Q: The target is a bacterial SnoaL-like domain-containing protein: MLTQEAIKELAIDWYKKLDVHVPMVEVLPLLADAELEMVFPEATVYGYAGFEGWFQRVIRIFFDEVHTVKSVESEISGDKATVKVVVQWEASVWNAPEPFSKRIKCDAFQTWEVKLNDAGKVIISKYIVDGLEYHEGSATL

The starting nanobody, numbered sequentially, is: QVQLVESGGGLVQAGGSLRLSCAASGFNKISISPYWYRQAPGKEREWVAAIRFSGGSTEYADSVKGRFTISRDNAKNTVYLQMNSLKPEDTAVYYCYVRTMFVYWGQGTQVTVSA

Modelled complex:
Amino acid sequence: MLTQEAIKELAIDWYKKLDVHVPMVEVLPLLADAELEMVFPEATVYGYAGFEGWFQRVIRIFFDEVHTVKSVESEISGDKATVKVVVQWEASVWNAPEPFSKRIKCDAFQTWEVKLNDAGKVIISKYIVDGLEYHEGSATL
Amino acid sequence: QVQLVESGGGLVQAGGSLRLSCAASGFNKISISPYWYRQAPGKEREWVAAIRFSGGSTEYADSVKGRFTISRDNAKNTVYLQMNSLKPEDTAVYYCYVRTMFVYWGQGTQVTVSA
């Protein structure tokens, strides 16, 4: 059932999975495939294949990730919703052979479209990173 | 393919003005958060100006505050740096910089301010 609570649970589950770098098989059930569109600042990617490319790149660069959900605001219309997410993202980056890693911290502003799939589960069909706002004190990469 | 290309640099006498442009191609417009940096010979690259994503506010290094203005034209996906009251110490290569979860630098444009 598509509810505010189910959408909030999806957001929390999504970011927990991103934080711990789960295998693809564990994150794909949260995503549409044929209709998935993900809009990042430098590229738009499609489907599971597009997501995998983005995911594999991110997890090879960033570690010790922490997403803290600040807000999830949704507008539900039937079995679909438009969702506005604000999430704080922290991560570390190591540029070998530097002796220390760097820590980054920003707020990410995102717009999602979600829907119920045939099994009645909430899935993401559109994922837009609207922007990032880096906190003072975040490392400059 | 994303790309940042600066233009508008040149030689100018102290007290003069220049306007730098940075064409940002390949980026989705709604996500760009632009900065200007500069690097004088023998010195480290230093931050000059930025537009914040949230609220669209502008920020400046103390050394240029009141003299430089950063702006952008989202329709053209272009960032500007208006530089007024130029001083010899402003002589540097000026770089456009865009930060997403990754970092992108332009190739730079030379600004030379003669006494």
């Amino acid at each position: 059932m598509l509810t505010q609570e189910a959408i909030k649970e999806l957001a929390i589950d999504w970011y927990k999975k991103l934080d711990v770098h789960v295998p693809m098989v564990e994150v794909l059930p949260l995503l549409a495939d044929a209709e998935l569109e993900m809009v990042f600042p430098e590229a738009t990617v499609y489907g599971y294949a597009g997501f995998e490319g983005w995911f594999q790149r991110v997890i090879r660069i960033f570690f010790d990730e922490v997403h803290t959900v600040k807000s999830v605001e949704s507008e539900i219309s039937g079995d679909k919703a438009t969702v506005k997410v604000v999430v704080q993202w922290e991560a570390s980056v190591w540029n070998a052979p530097e002796p220390f890693s760097k820590r980054i911290k920003c707020d990410a502003f995102q717009t999602w479209e979600v829907k119920l799939n045939d099994a009645g589960k909430v899935i993401i069909s559109k994922y837009i990173v609207d922007g990032l706002e880096y906190h003072e004190g975040s490392a400059t990469l | 393919q994303v790309q940042l290309v600066e233009s508008g640099g040149g030689l100018v006498q102290a007290g003069g003005s220049l306007r730098l442009s940075c064409a940002a191609s390949g980026f989705n417009k709604i996500s760009i958060s632009p900065y200007w940096y500069r690097q004088a010979p023998g010195k480290e690259r230093e931050w000059v100006a930025a537009i914040r994503f949230s609220g669209g506010s502008t920020e400046y290094a103390d050394s240029v505050k009141g003299r430089f203005t950063i702006s952008r034209d989202n329709a053209k996906n272009t960032v500007y740096l208006q530089m007024n009251s130029l001083k010899p110490e402003d002589t540097a290569v000026y770089y456009c910089y865009v930060r997403t979860m990754f970092v992108y630098w332009g190739q730079g444009t030379q600004v030379t301010v003669s006494a």

A: All structures and binding effects here are predicted by computation rather than measured.

Q: The first design makes I30N in CDR1 and S54R in CDR2. Binder I30 grazes target I128 and D130, while S54 contacts target E133, including a backbone hydrogen bond. True or false: it binds about as well as the start?

A: False; predicted binding is better, and this design becomes the reference. N30 only grazes target D130, while R54 rests against target F109 and forms a salt bridge with E133. That charge pairing may help, but neither substitution is tested alone.

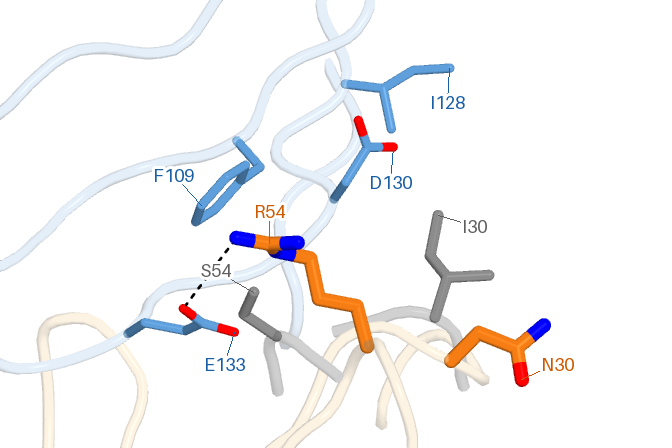
S54R and I30N near target F109, I128, D130 and E133, with old side chains gray, new ones orange and target residues blue. In every panel, a dashed line is a polar contact in that particular model; a bond that most other predictions lack is treated as absent in the text.

Q: How is binding affected by F27W in CDR1 with T100M in CDR3? Binder F27 touches target E42, while T100 touches target P41 and hydrogen-bonds to E42 and Y134.

A: Very negatively, in the prediction. W27 merely brushes target P41, and M100 keeps its backbone bond to target Y134 but loses the bond to E42. Both larger side chains may fit poorly around that acid.

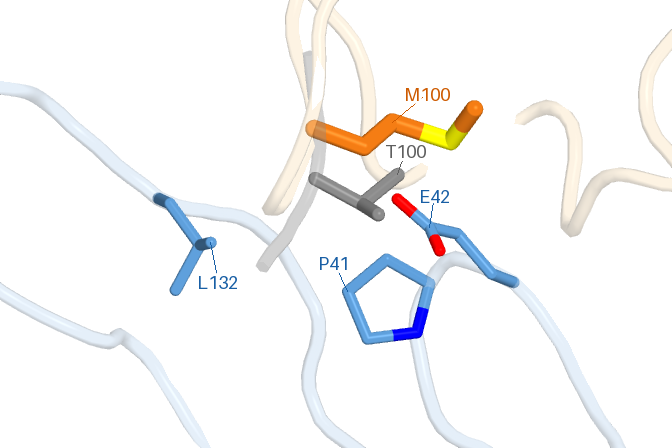
T100M beside target P41, E42 and L132.

Q: What happens with F102D? This CDR3 ring lies against target E42, R57, I61 and F62.

A: Predicted binding gets much weaker. D102 forms a salt bridge with target R57, but gives up the hydrophobic contacts and sits near the negative E42. One ion pair probably cannot repay those costs.

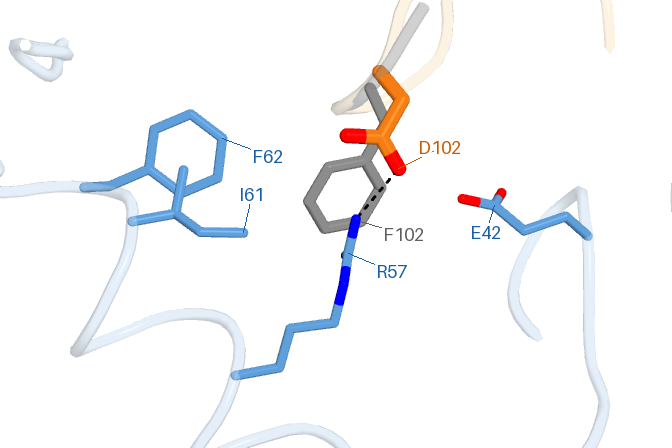
F102D beside target E42, R57, I61 and F62.

Q: Does R99K loosen the binder's hold? In CDR3, R99 leans on target Y134 and hydrogen-bonds to the backbone of A139.

A: Yes, the predicted hold is reduced. Lysine keeps the charge and the contact with target Y134 but loses the hydrogen bond, suggesting that arginine's reach and bonding geometry matter.

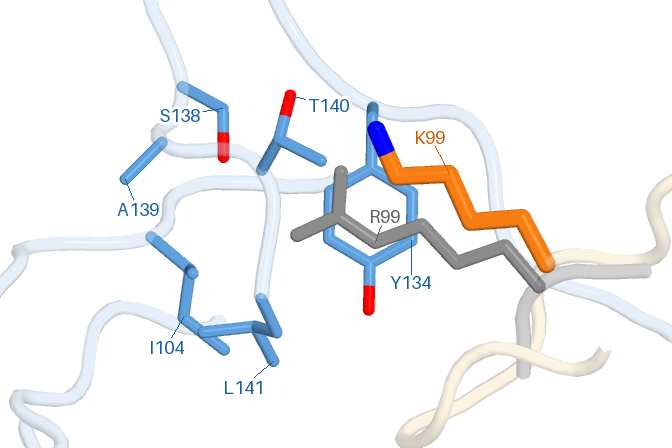
R99K among target I104, Y134 and S138 to L141.

Q: R99A shortens that same arginine. True or false: this design and the reference bind about equally?

A: False; it is predicted to bind worse. A99 still touches target Y134, but the bond to A139 is again missing, a likely shared cause. Binder R54 also loses its salt bridge.

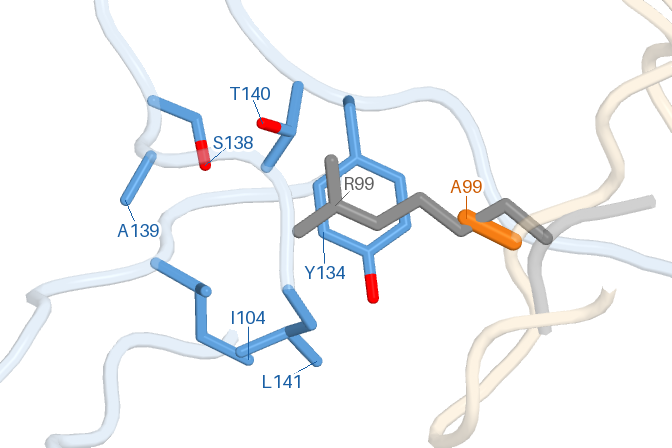
R99A among target I104, Y134 and S138 to L141.

Q: How does S31Y affect binding? This CDR1 serine sits against target P41.

A: Negatively, as modelled. Tyrosine adds contacts with target D130 and G131, but binder F27 leaves target E42 and binder R54 loses its salt bridge. The bulky ring may nudge other contacts out of place.

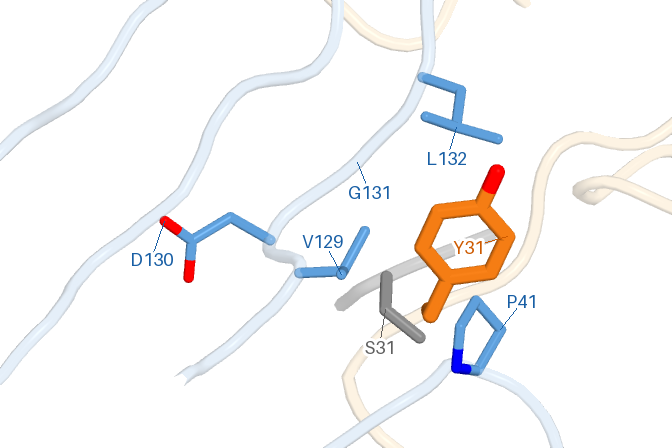
S31Y beside target P41 and V129 to L132.

Q: What happens if we choose N30P, where the binder's asparagine only grazes target D130?

A: Predicted binding weakens. Proline grazes the same residue, so contacts do not explain it; its rigid backbone may suit CDR1 poorly.

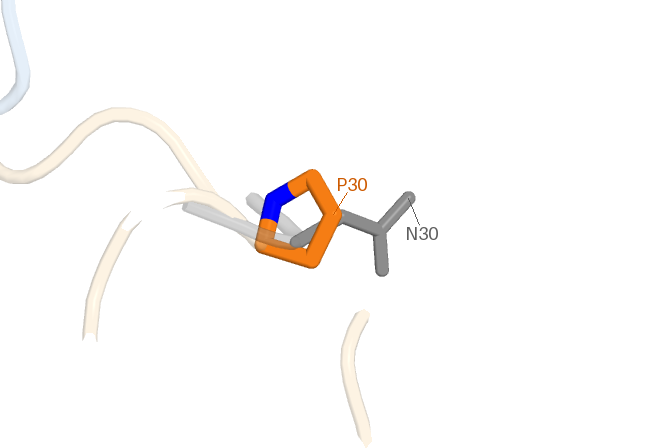
N30P, with no target residue close enough to draw.

Q: Do T100I and the framework substitution Y104R reduce the hold? Both original residues hydrogen-bond to target E42.

A: Yes, the predicted hold drops sharply, and no reliable bound arrangement emerges. Isoleucine lacks threonine's hydroxyl, so disrupted bonding to target E42 is plausible, though either substitution could be responsible.

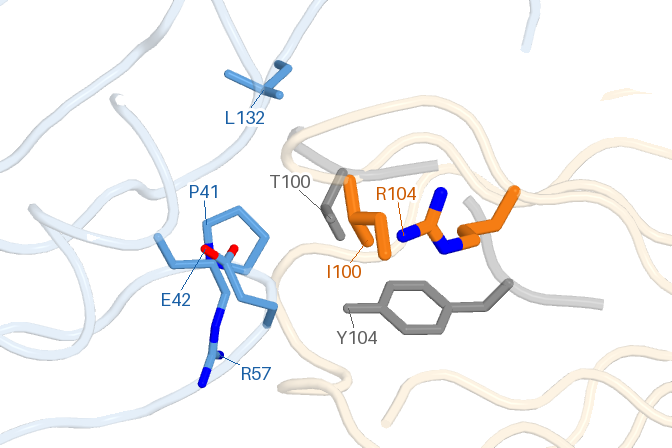
T100I and Y104R with target P41, E42, R57 and L132.

Q: Take F53W with R99E. In CDR2, F53 covers target F109 and D130 to E133, while binder R99 meets target Y134 and A139. True or false: binding stays about equal?

A: False; it is computed to be far worse. W53 loses target L132 and E133, and E99 loses the bond to target A139. The earlier arginine replacements make R99E a reasonable suspect.

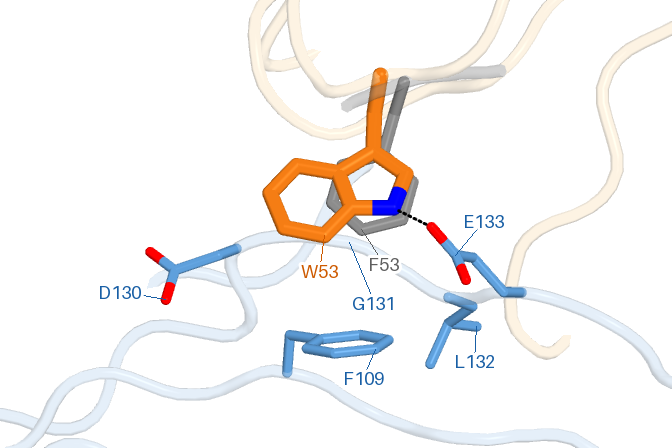
F53W beside target F109 and D130 to E133.

Q: How is binding affected by R52K? This CDR2 arginine forms a salt bridge with target E133.

A: It isn't, really, in the prediction, so the reference stays. Lysine only brushes target E133. The bridge may be dispensable because binder R54 pairs with the same acid.

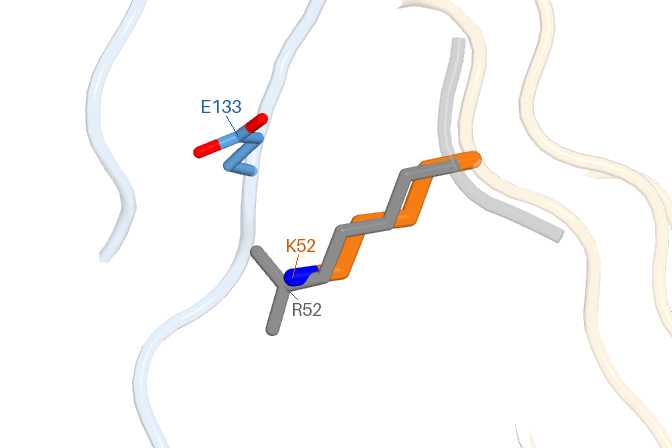
R52K beside target E133.

Q: What happens if F53W comes with Y104F? Binder F53 covers target F109 and D130 to E133, and binder Y104 hydrogen-bonds to target E42.

A: Predicted binding improves, making this the reference. W53 lies on target F109, D130 and G131 and hydrogen-bonds to E133, while F104 touches target E42 without a hydrogen bond. Binder N28 and S31 gain hydrogen bonds, although R99 loses its own. Tryptophan's ring NH may help, but the two effects cannot be separated.

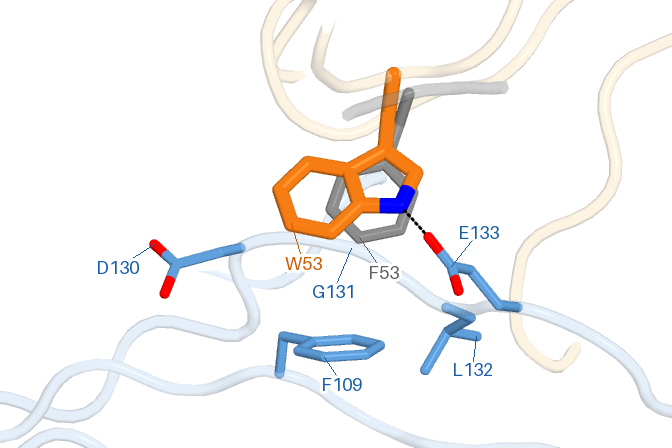
F53W with target F109 and D130 to E133.

Q: Does K29M weaken the hold? This CDR1 lysine has no lasting contact with the target.

A: No, the predicted hold becomes firmer, and K29M joins the reference. Methionine makes no lasting contact either, but binder R99 regains its bond to target A139. The effect may be indirect, perhaps through loop shape.

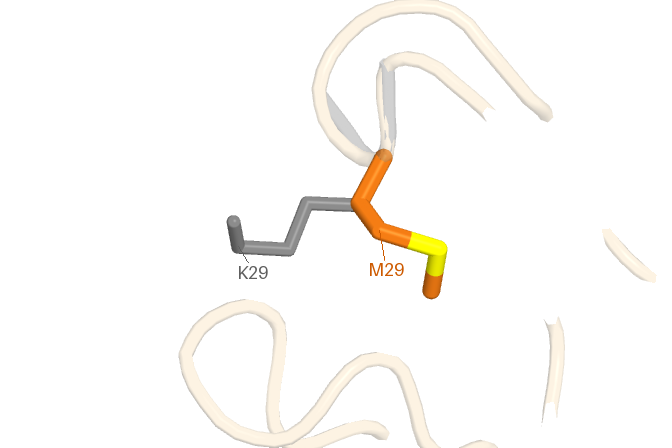
K29M, with no target residue close enough to draw.

Q: N30W and R99E replace a residue skimming target D130 and the arginine bonded to target A139. True or false: binding roughly matches the reference?

A: False; predicted binding is far worse, with no dependable placement on the target. Losing arginine probably contributes, while tryptophan's share is unknown.

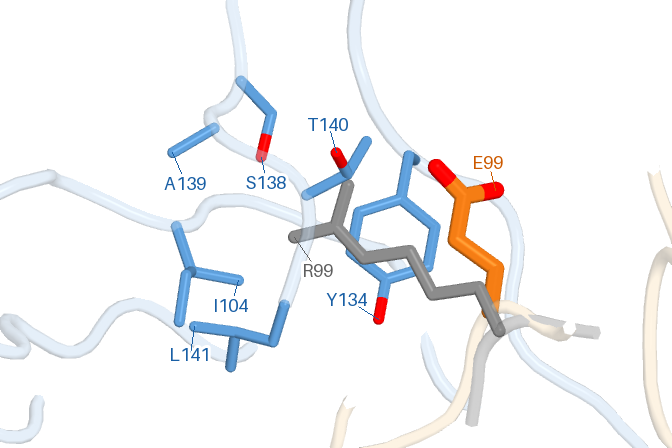
R99E with target I104, Y134 and S138 to L141.

Q: How do R54V and F102Q affect binding? Binder R54 meets target F109 and E133, and binder F102 meets target E42, R57, I61 and F62.

A: Very negatively, as computed. The complex is too uncertain to assign contacts, but removing both a salt bridge and an aromatic anchor is a plausible cause.

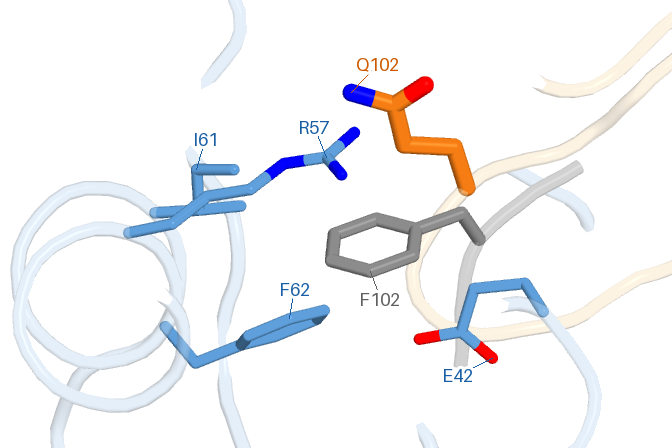
F102Q laid onto the earlier design's pose, with target E42, R57, I61 and F62.

Q: What happens with R99G and M101V? Binder R99 meets target Y134 and A139, while M101, also in CDR3, nestles among target W54, V58, F62 and W89.

A: Predicted binding gets much weaker, and the binder cannot be placed reliably. Glycine may slacken the loop, and valine may be too short for that hydrophobic pocket.

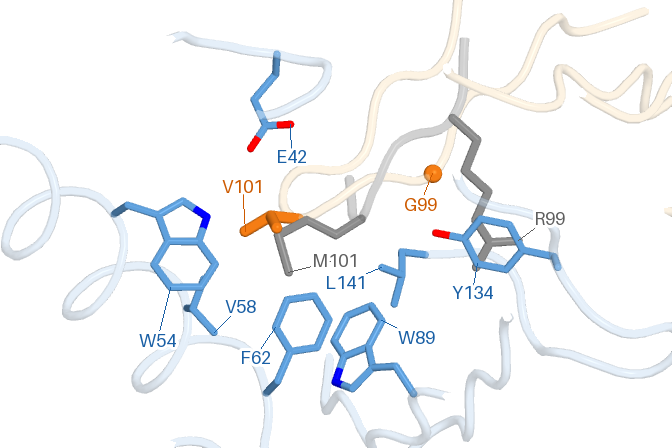
M101V and R99G with target E42, W54, V58, F62, W89, Y134 and L141.

Q: Do N30K and V103Q reduce the hold? Binder N30 skims target D130, and V103 in CDR3 rests on target L141.

A: No, the predicted hold is about the same, and the reference stays. K30 still skims target D130, while Q103 keeps the contact with target L141 and hydrogen-bonds to its backbone. Both sites may tolerate polar side chains, unless their effects cancel.

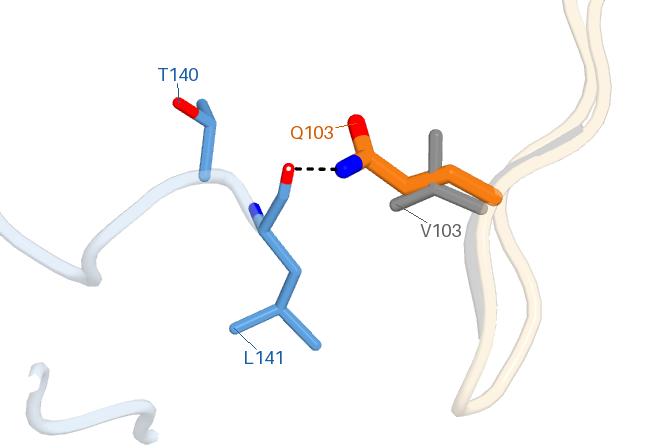
V103Q beside target T140 and L141.

Q: Which design is best overall?

A: The one carrying K29M, I30N, F53W, S54R and Y104F, predicted to bind far better than the start: QVQLVESGGGLVQAGGSLRLSCAASGFNMNSISPYWYRQAPGKEREWVAAIRWRGGSTEYADSVKGRFTISRDNAKNTVYLQMNSLKPEDTAVYYCYVRTMFVFWGQGTQVTVSA

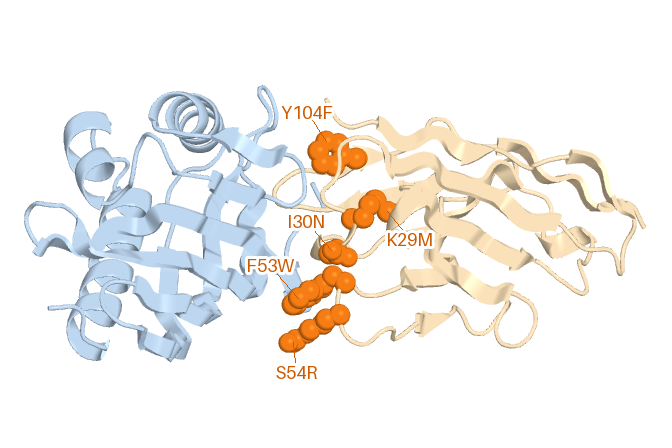
The final complex, with the target pale blue, the binder pale orange and side chains that differ from the start as orange spheres.

Q: What does this target want from a binder?

A: The predictions favor a hydrophobic CDR3 center, with binder M101 among target W54, V58, F62 and W89, and binder F102 against target I61 and F62. Alongside, they favor arginine at 99 reaching the target's A139 backbone and threonine at 100 bonding to target E42, although positions 100 and 101 are only changed in paired substitutions.

In CDR2, they favor an aromatic residue at 53 and arginine at 54, facing target F109 and E133. In CDR1, N28 supplies hydrogen bonds around target P41, serine suits position 31, and methionine beats lysine at 29.

They disfavor replacing binder R99, even with lysine, as well as an acid at 102, a bulky ring at 31 and proline at 30.